# Side-chain requirements of an antibody Fv against a DUF2249 protein

The target was a DUF2249 domain-containing protein from Pseudomonadota. Its site comprised two helical segments with neighbouring loops and strands.

Target sequence: MNDLLDLRALPAPEPMERVLDALDSLADGARLRVLLAREPHPLYGILARTGYRWRSEWQDDGCLVTIARNA

Starting Fv: VH: QVQLVQSGAEVKKPGASVKVSCKASGYTSPTFMMNWMRQAPGQGLEWMGWIFHSNGETTYADKFQGRVTFTLDTSISTAYMELSRLRSDDTAVYYCAREDFDMDAPTKKLIWGQGTLVTVSS VL: DVVMTQSPLSLPVTLGQPASISCRSSQSVQSDNGINFLHWYLQKPGQSPQLLIYEASNRESGVPDRFSGSGSGTDFTLKISRVEAEDVGVYYCMQNINRRPTFGQGTKLEIK

Predicted starting complex, target first:
Amino acid sequence: MNDLLDLRALPAPEPMERVLDALDSLADGARLRVLLAREPHPLYGILARTGYRWRSEWQDDGCLVTIARNA
Amino acid sequence: QVQLVQSGAEVKKPGASVKVSCKASGYTSPTFMMNWMRQAPGQGLEWMGWIFHSNGETTYADKFQGRVTFTLDTSISTAYMELSRLRSDDTAVYYCAREDFDMDAPTKKLIWGQGTLVTVSS
Amino acid sequence: DVVMTQSPLSLPVTLGQPASISCRSSQSVQSDNGINFLHWYLQKPGQSPQLLIYEASNRESGVPDRFSGSGSGTDFTLKISRVEAEDVGVYYCMQNINRRPTFGQGTKLEIK
Repeated sequence: MNDLLDLRALPAPEPMERVLDALDSLADGARLRVLLAREPHPLYGILARTGYRWRSEWQDDGCLVTIARNA
Repeated sequence: QVQLVQSGAEVKKPGASVKVSCKASGYTSPTFMMNWMRQAPGQGLEWMGWIFHSNGETTYADKFQGRVTFTLDTSISTAYMELSRLRSDDTAVYYCAREDFDMDAPTKKLIWGQGTLVTVSS
Repeated sequence: DVVMTQSPLSLPVTLGQPASISCRSSQSVQSDNGINFLHWYLQKPGQSPQLLIYEASNRESGVPDRFSGSGSGTDFTLKISRVEAEDVGVYYCMQNINRRPTFGQGTKLEIK
């Protein structure tokens, strides 16, 4: 989908940079779906501090994180 | 390991400004947030605000809004906090505290500088 | 802002005895995916604060196992199973669930 950002193959620190770039352009009310090679605990800290809410779930070969701006 | 080294103690008169530096050394994440705290003598820790390296965004605690400015000079791995229009109740130890956000690093903690005593007296 | 309330504020303890510190938040510090953004720091005399427990219950590397944290949402506890002389200092809880982190007022632990 045009909302899915698959970052599983990228080495550090590129996955974080790509997520942050995508969040900067995220329209109000839109969701960003990011697929990562492992659960991104450091990302959760930054999302909380910068005004996002998220939900994470494991899939067969990755961690899917769905992100939106807080209301 | 990341280490933060702050500039030395300062004595200032009321109405002056102070600029405290905080230099990072060792391994560092390219994505980080620099927090600033202070602690008046015999008192608890007080959060002053943060600056986010990724986009330069700042958040200042309401109490300091309009008097404090945070900046980063990434070329020398140094963060700065400037507090203006000093008063005697600004006498405190000022701390920088760095949060790294690297998806491949296991760190989940604030790394604190050693503190900088700022004394405001006439 | 989220107000963090610690009790007790002064905690005299006999060497070798347990100690317990409570921290309550005015709002939940737990994220939708279950992470508690609540952390415990110790500030020893003349030193910068050091992390003891992160995310309510995880012991930081190098912290003795006599320290443990528990709780969720708005109620949190730090326990020391056997207080040693090196545990003297001021303990702070801190939340960073949102843009503006806040600290408890601190609990001064002393050997009596």

Residues are numbered sequentially along each chain, not by an antibody convention. All structures and binding differences were computed predictions, not experimental observations. Each round was compared with the template, the best design up to that point.

## 1. Heavy F52→Y

The model indicated that, if heavy F52→Y were made, binding would probably be severely compromised. The phenylalanine had rested against target I46, whereas the variant could not be placed reliably. The added hydroxyl may have been poorly accommodated at this nonpolar contact.

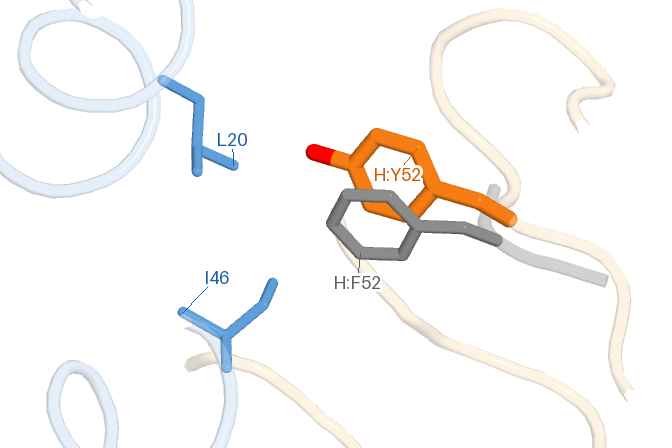
Heavy F52→Y overlaid on the template pose, with the old side chain in gray, the new in orange, and target L20 and I46 in blue. Dashes in these pictures mark polar contacts in a single prediction; some don't hold up in repeat predictions, and the text doesn't count them.

## 2. Heavy D104→I + light S31→Y

Compared with the template, heavy D104→I + light S31→Y produced much looser predicted binding. Heavy D104 had hydrogen-bonded to the backbone of target A12, and light S31 had lain against target W54. No dependable arrangement emerged for the variant. Loss of the hydrogen bond or crowding by tyrosine could have been responsible.

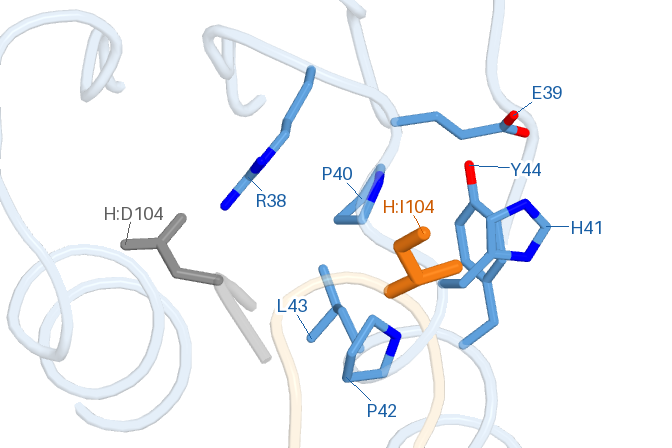
Heavy D104→I overlaid on the template pose, beside target R38 through Y44.

## 3. Light I35→T

Per the model, light I35→T probably impaired recognition of the target. Isoleucine had contacted target Y44, and with threonine the binding geometry became uncertain. A smaller, more polar side chain presumably covered the aromatic ring less well.

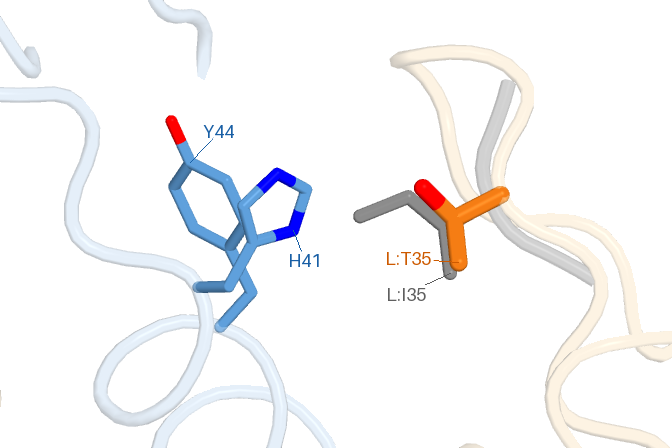
Light I35→T superimposed on the template pose, near target H41 and Y44.

## 4. Heavy E99→L + heavy D102→E

The change was heavy E99→L + heavy D102→E, and the predicted hold on the target was far looser. Heavy E99 had formed a salt bridge with target R49, while heavy D102 had only grazed target A12 and P42. The variant had no trustworthy pose. Removing the arginine's charge partner was the likelier cause, although it was not tested separately here.

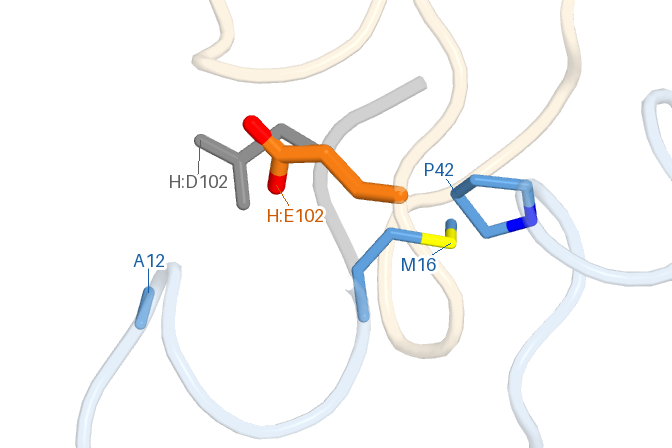
Heavy D102→E overlaid on the template pose, with target A12, M16 and P42.

## 5. Heavy E99→R

Carrying heavy E99→R, the modelled complex appeared far less stable than the template. A positive side chain replaced the acid paired with target R49, and the Fv's position became unclear. Repulsion between the arginines, perhaps worsened by added length, was a plausible reason.

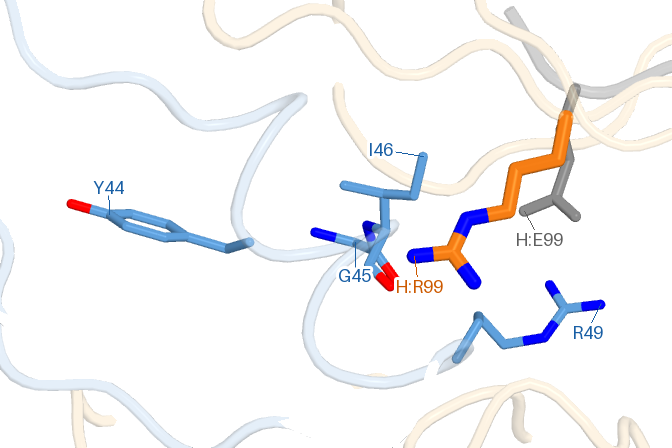
Heavy E99→R superimposed on the template pose, with target Y44, G45, I46 and R49.

## 6. Heavy F101→I + light N33→L

Were heavy F101→I + light N33→L introduced, binding would be expected to suffer greatly. Heavy F101 had spanned target P42, G45 and I46, and light N33 had touched and hydrogen-bonded to target W54. The model could not settle on a placement. Isoleucine lacks a flat face to lay over a helical glycine, and leucine's side chain cannot hydrogen-bond, so either loss may have mattered.

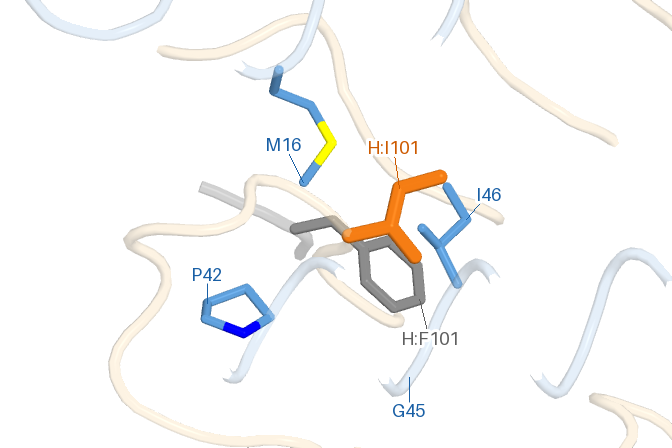
Heavy F101→I overlaid on the template pose, against target M16, P42, G45 and I46.

## 7. Heavy P30→N

Heavy P30→N gave predicted binding roughly equivalent to the template's. Proline had leaned on target P13, whereas asparagine found no lasting partner. The pose shifted, and heavy M103 lost contact with target L36. Neither contact seemed essential, but the change offered no advantage and was not retained.

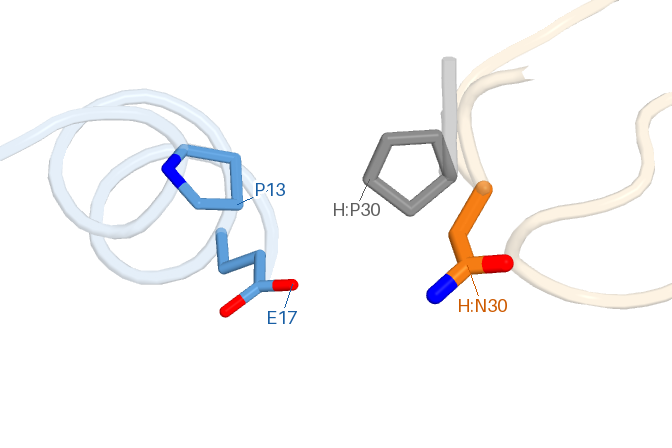
Heavy P30→N near target P13 and E17.

## 8. Heavy E99→D + light I97→L

According to the model, heavy E99→D + light I97→L probably impaired recognition severely. Heavy E99 had paired with target R49, light I97 had merely brushed target A48, and the variant's contacts could not be assigned with confidence. Aspartate keeps the charge but is one methylene shorter, suggesting that reach mattered, though the leucine could also have contributed.

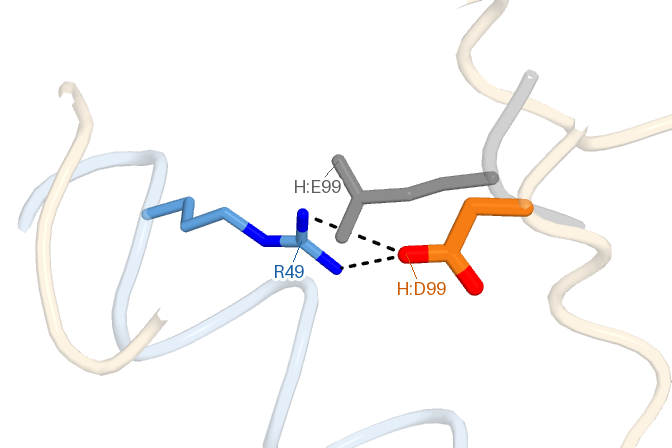
Heavy E99→D beside target R49.

## 9. Light N96→D

The change was light N96→D, and its computed effect was a tighter hold. Asparagine had simply rested against target R49; aspartate formed a salt bridge with it. Light E55 also gained a hydrogen bond to target H41. Because arginine can engage several carboxylates, the new acid probably complemented heavy E99 without adding bulk. This variant became the template.

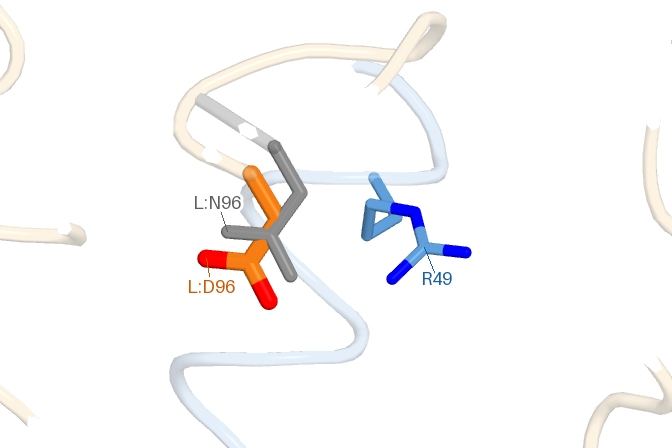
Light N96→D beside target R49.

## 10. Heavy P106→Y + light E60→L

With heavy P106→Y + light E60→L, the predicted complex appeared more stable than the template. Neither original residue had consistently touched the target. The tyrosine reached target H41, while the leucine remained without a partner. Light D96 additionally packed against target R49, and light R99 contacted target T50 and hydrogen-bonded to its backbone. The aromatic contact may have helped, but its contribution was not isolated. Both changes were carried forward.

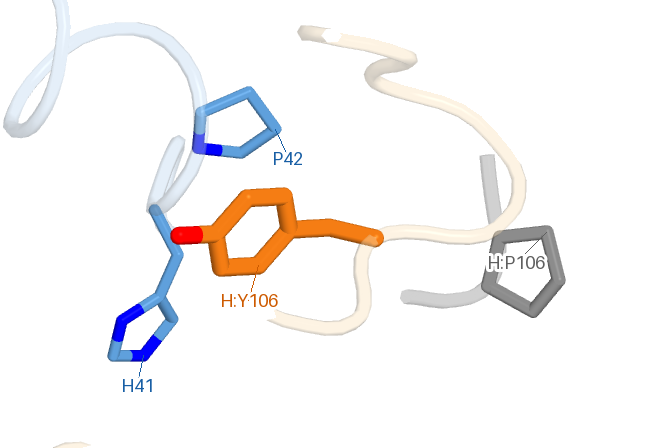
Heavy P106→Y with target H41 and P42.

## 11. Heavy F101→H + light I97→V

If heavy F101→H + light I97→V were made, the model suggested, binding would be badly compromised. Heavy F101 had covered target P42, G45 and I46, while light I97 had scarcely reached target A48. No reliable complex was obtained. Histidine's ring may have been too small and polar for this patch, although the valine confounded that reading.

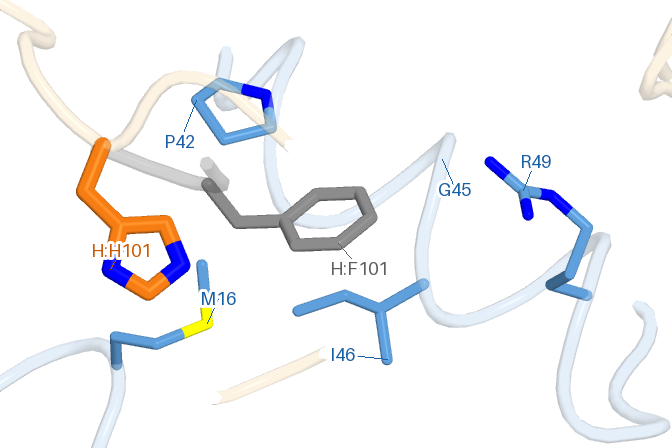
Heavy F101→H overlaid on the template pose, with target M16, P42, G45, I46 and R49.

## 12. Heavy T31→Y

Relative to the template, heavy T31→Y produced far looser computed binding. Threonine had sat against target M16, whereas tyrosine met target E17 and L20 instead. The large ring probably could not fit the original niche, and its new contacts did not compensate.

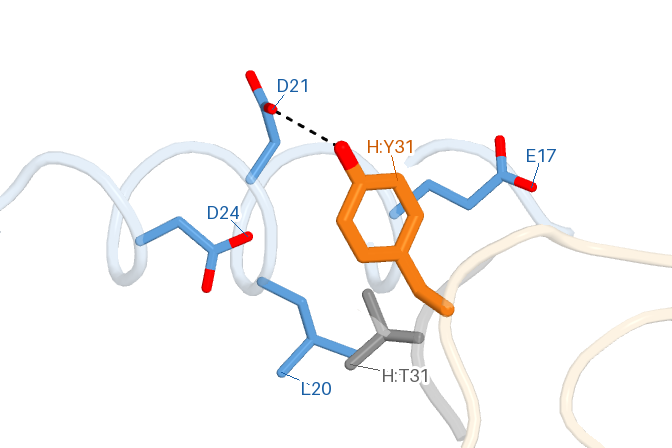
Heavy T31→Y near target E17, L20, D21 and D24, with the template binder laid onto the new pose.

## 13. Heavy D102→V + light N98→F

Per the model, heavy D102→V + light N98→F probably left recognition about the same. Both positions stayed marginal, the heavy one near target P42 and the light one near target A48 and R49. Heavy M103 gained contact with target L43, while light R99 parted from target T50 and light P101 from target R49. These differences may have balanced, and the template was kept.

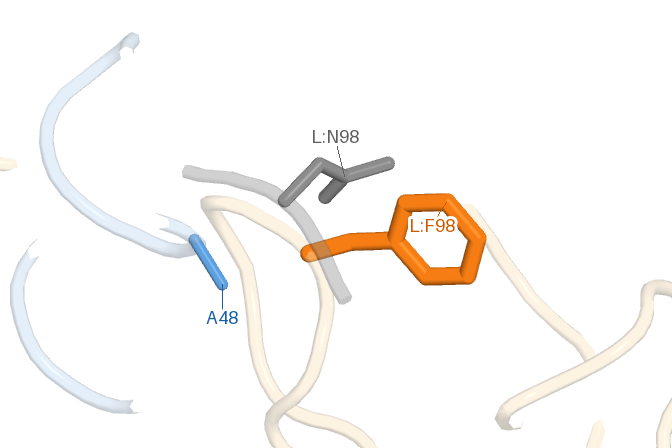
Light N98→F near target A48.

## 14. Heavy D102→Y + light E55→N

The change was heavy D102→Y + light E55→N, and the modelled hold was much looser. Tyrosine, like aspartate, only skimmed target P42, and asparagine lost the faint contact of light E55 with target H41. Heavy F101 also withdrew from target G45, and light P101 from target R49. The altered residues' own contacts hardly explained so large a decline.

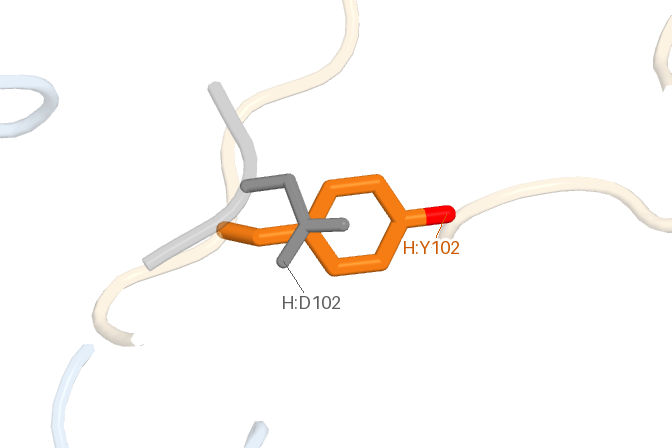
Heavy D102→Y, with no target residue near enough to be drawn.

## 15. Heavy D102→N + light S31→M

Bearing heavy D102→N + light S31→M, the computed complex appeared far less stable. Heavy D102 had grazed target P42, light S31 had abutted target W54, and the variant could not be positioned convincingly. Together with round 2, this suggested limited room beside the tryptophan, although neither round changed the serine alone.

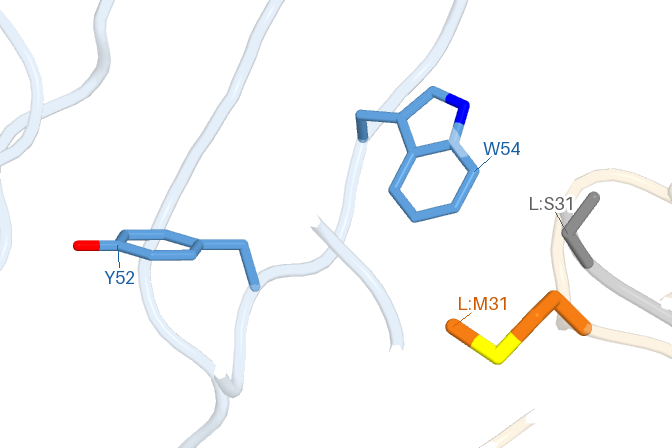
Light S31→M with target Y52 and W54.

## 16. Heavy T107→D + light I97→F

Were heavy T107→D + light I97→F made, binding would be expected to improve. Phenylalanine settled against target A48, which isoleucine had scarcely reached, while heavy position 107 made no persistent contact before or after. Light P101 lost its contact with target R49. The ring plausibly filled spare space over the small alanine, though an indirect effect of the aspartate remained possible. Both changes entered the template.

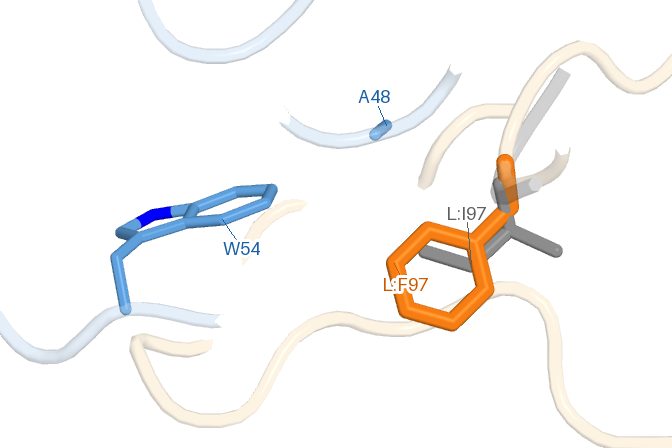
Light I97→F with target A48 and W54.

## 17. Light D96→W

Against the template, light D96→W produced much looser predicted binding. Tryptophan still lay against target R49 and made a backbone hydrogen bond to it, but the salt bridge was gone. Heavy Y106 gained contact with target H41 and P42, as did light I35 with target H41. Heavy W50, F52 and F101 lost contact with target R49, L20 and G45, respectively. Bulk seemed a poor substitute for charge here, and the aspartate was retained.

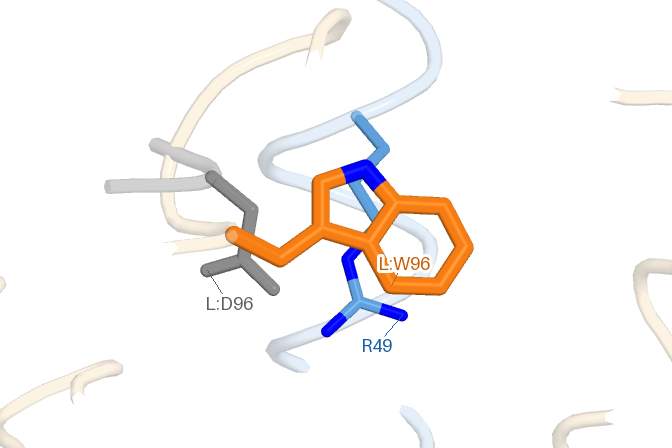
Light D96→W beside target R49.

## The resulting design and the target's preferences

The best design was that of round 16, combining heavy P106→Y + heavy T107→D + light E60→L + light N96→D + light I97→F. It was predicted to bind far better than the starting Fv, with a confidently modelled interface.

Final Fv: VH: QVQLVQSGAEVKKPGASVKVSCKASGYTSPTFMMNWMRQAPGQGLEWMGWIFHSNGETTYADKFQGRVTFTLDTSISTAYMELSRLRSDDTAVYYCAREDFDMDAYDKKLIWGQGTLVTVSS VL: DVVMTQSPLSLPVTLGQPASISCRSSQSVQSDNGINFLHWYLQKPGQSPQLLIYEASNRLSGVPDRFSGSGSGTDFTLKISRVEAEDVGVYYCMQDFNRRPTFGQGTKLEIK

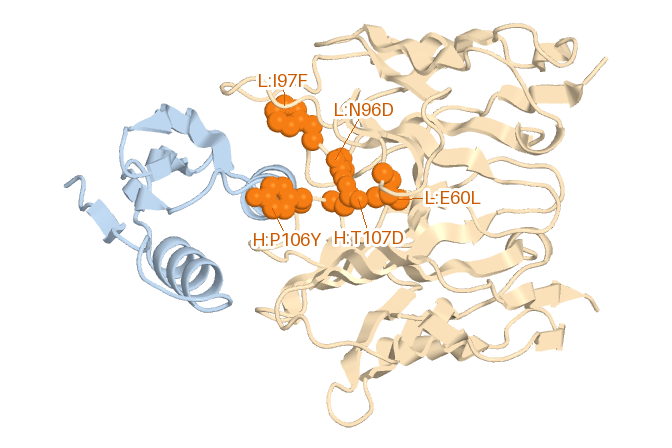
The final complex, with the target in pale blue, the binder in pale orange and side chains differing from the start as orange spheres.

Most clearly, the predictions favored two acids around target R49: glutamate at heavy 99 and aspartate at light 96, with heavy M33 and W50 lying against the same arginine. They also favored nonpolar cover for the helices, supplied by phenylalanines at heavy 52 and 101 around target I46, isoleucine at light 35 on target Y44, and probably phenylalanine at light 97 on target A48. Beside target W54, small polar residues at light 31 and 33 appeared preferable, although the evidence there, as for heavy 101, came from paired changes.

Heavy M103, near target M16, and light F37, near target Y44, also packed broadly but were never varied. Heavy D104 and light D32 formed salt bridges with target R38 and R53 in the final model, whereas the contact of heavy Y106 with target H41 was intermittent.

The predictions disfavored a positive charge at heavy 99, tryptophan at light 96, tyrosine at heavy 31 or 52, and threonine at light 35. Less certainly, they argued against shortening or neutralizing heavy E99, replacing heavy F101 or enlarging light S31.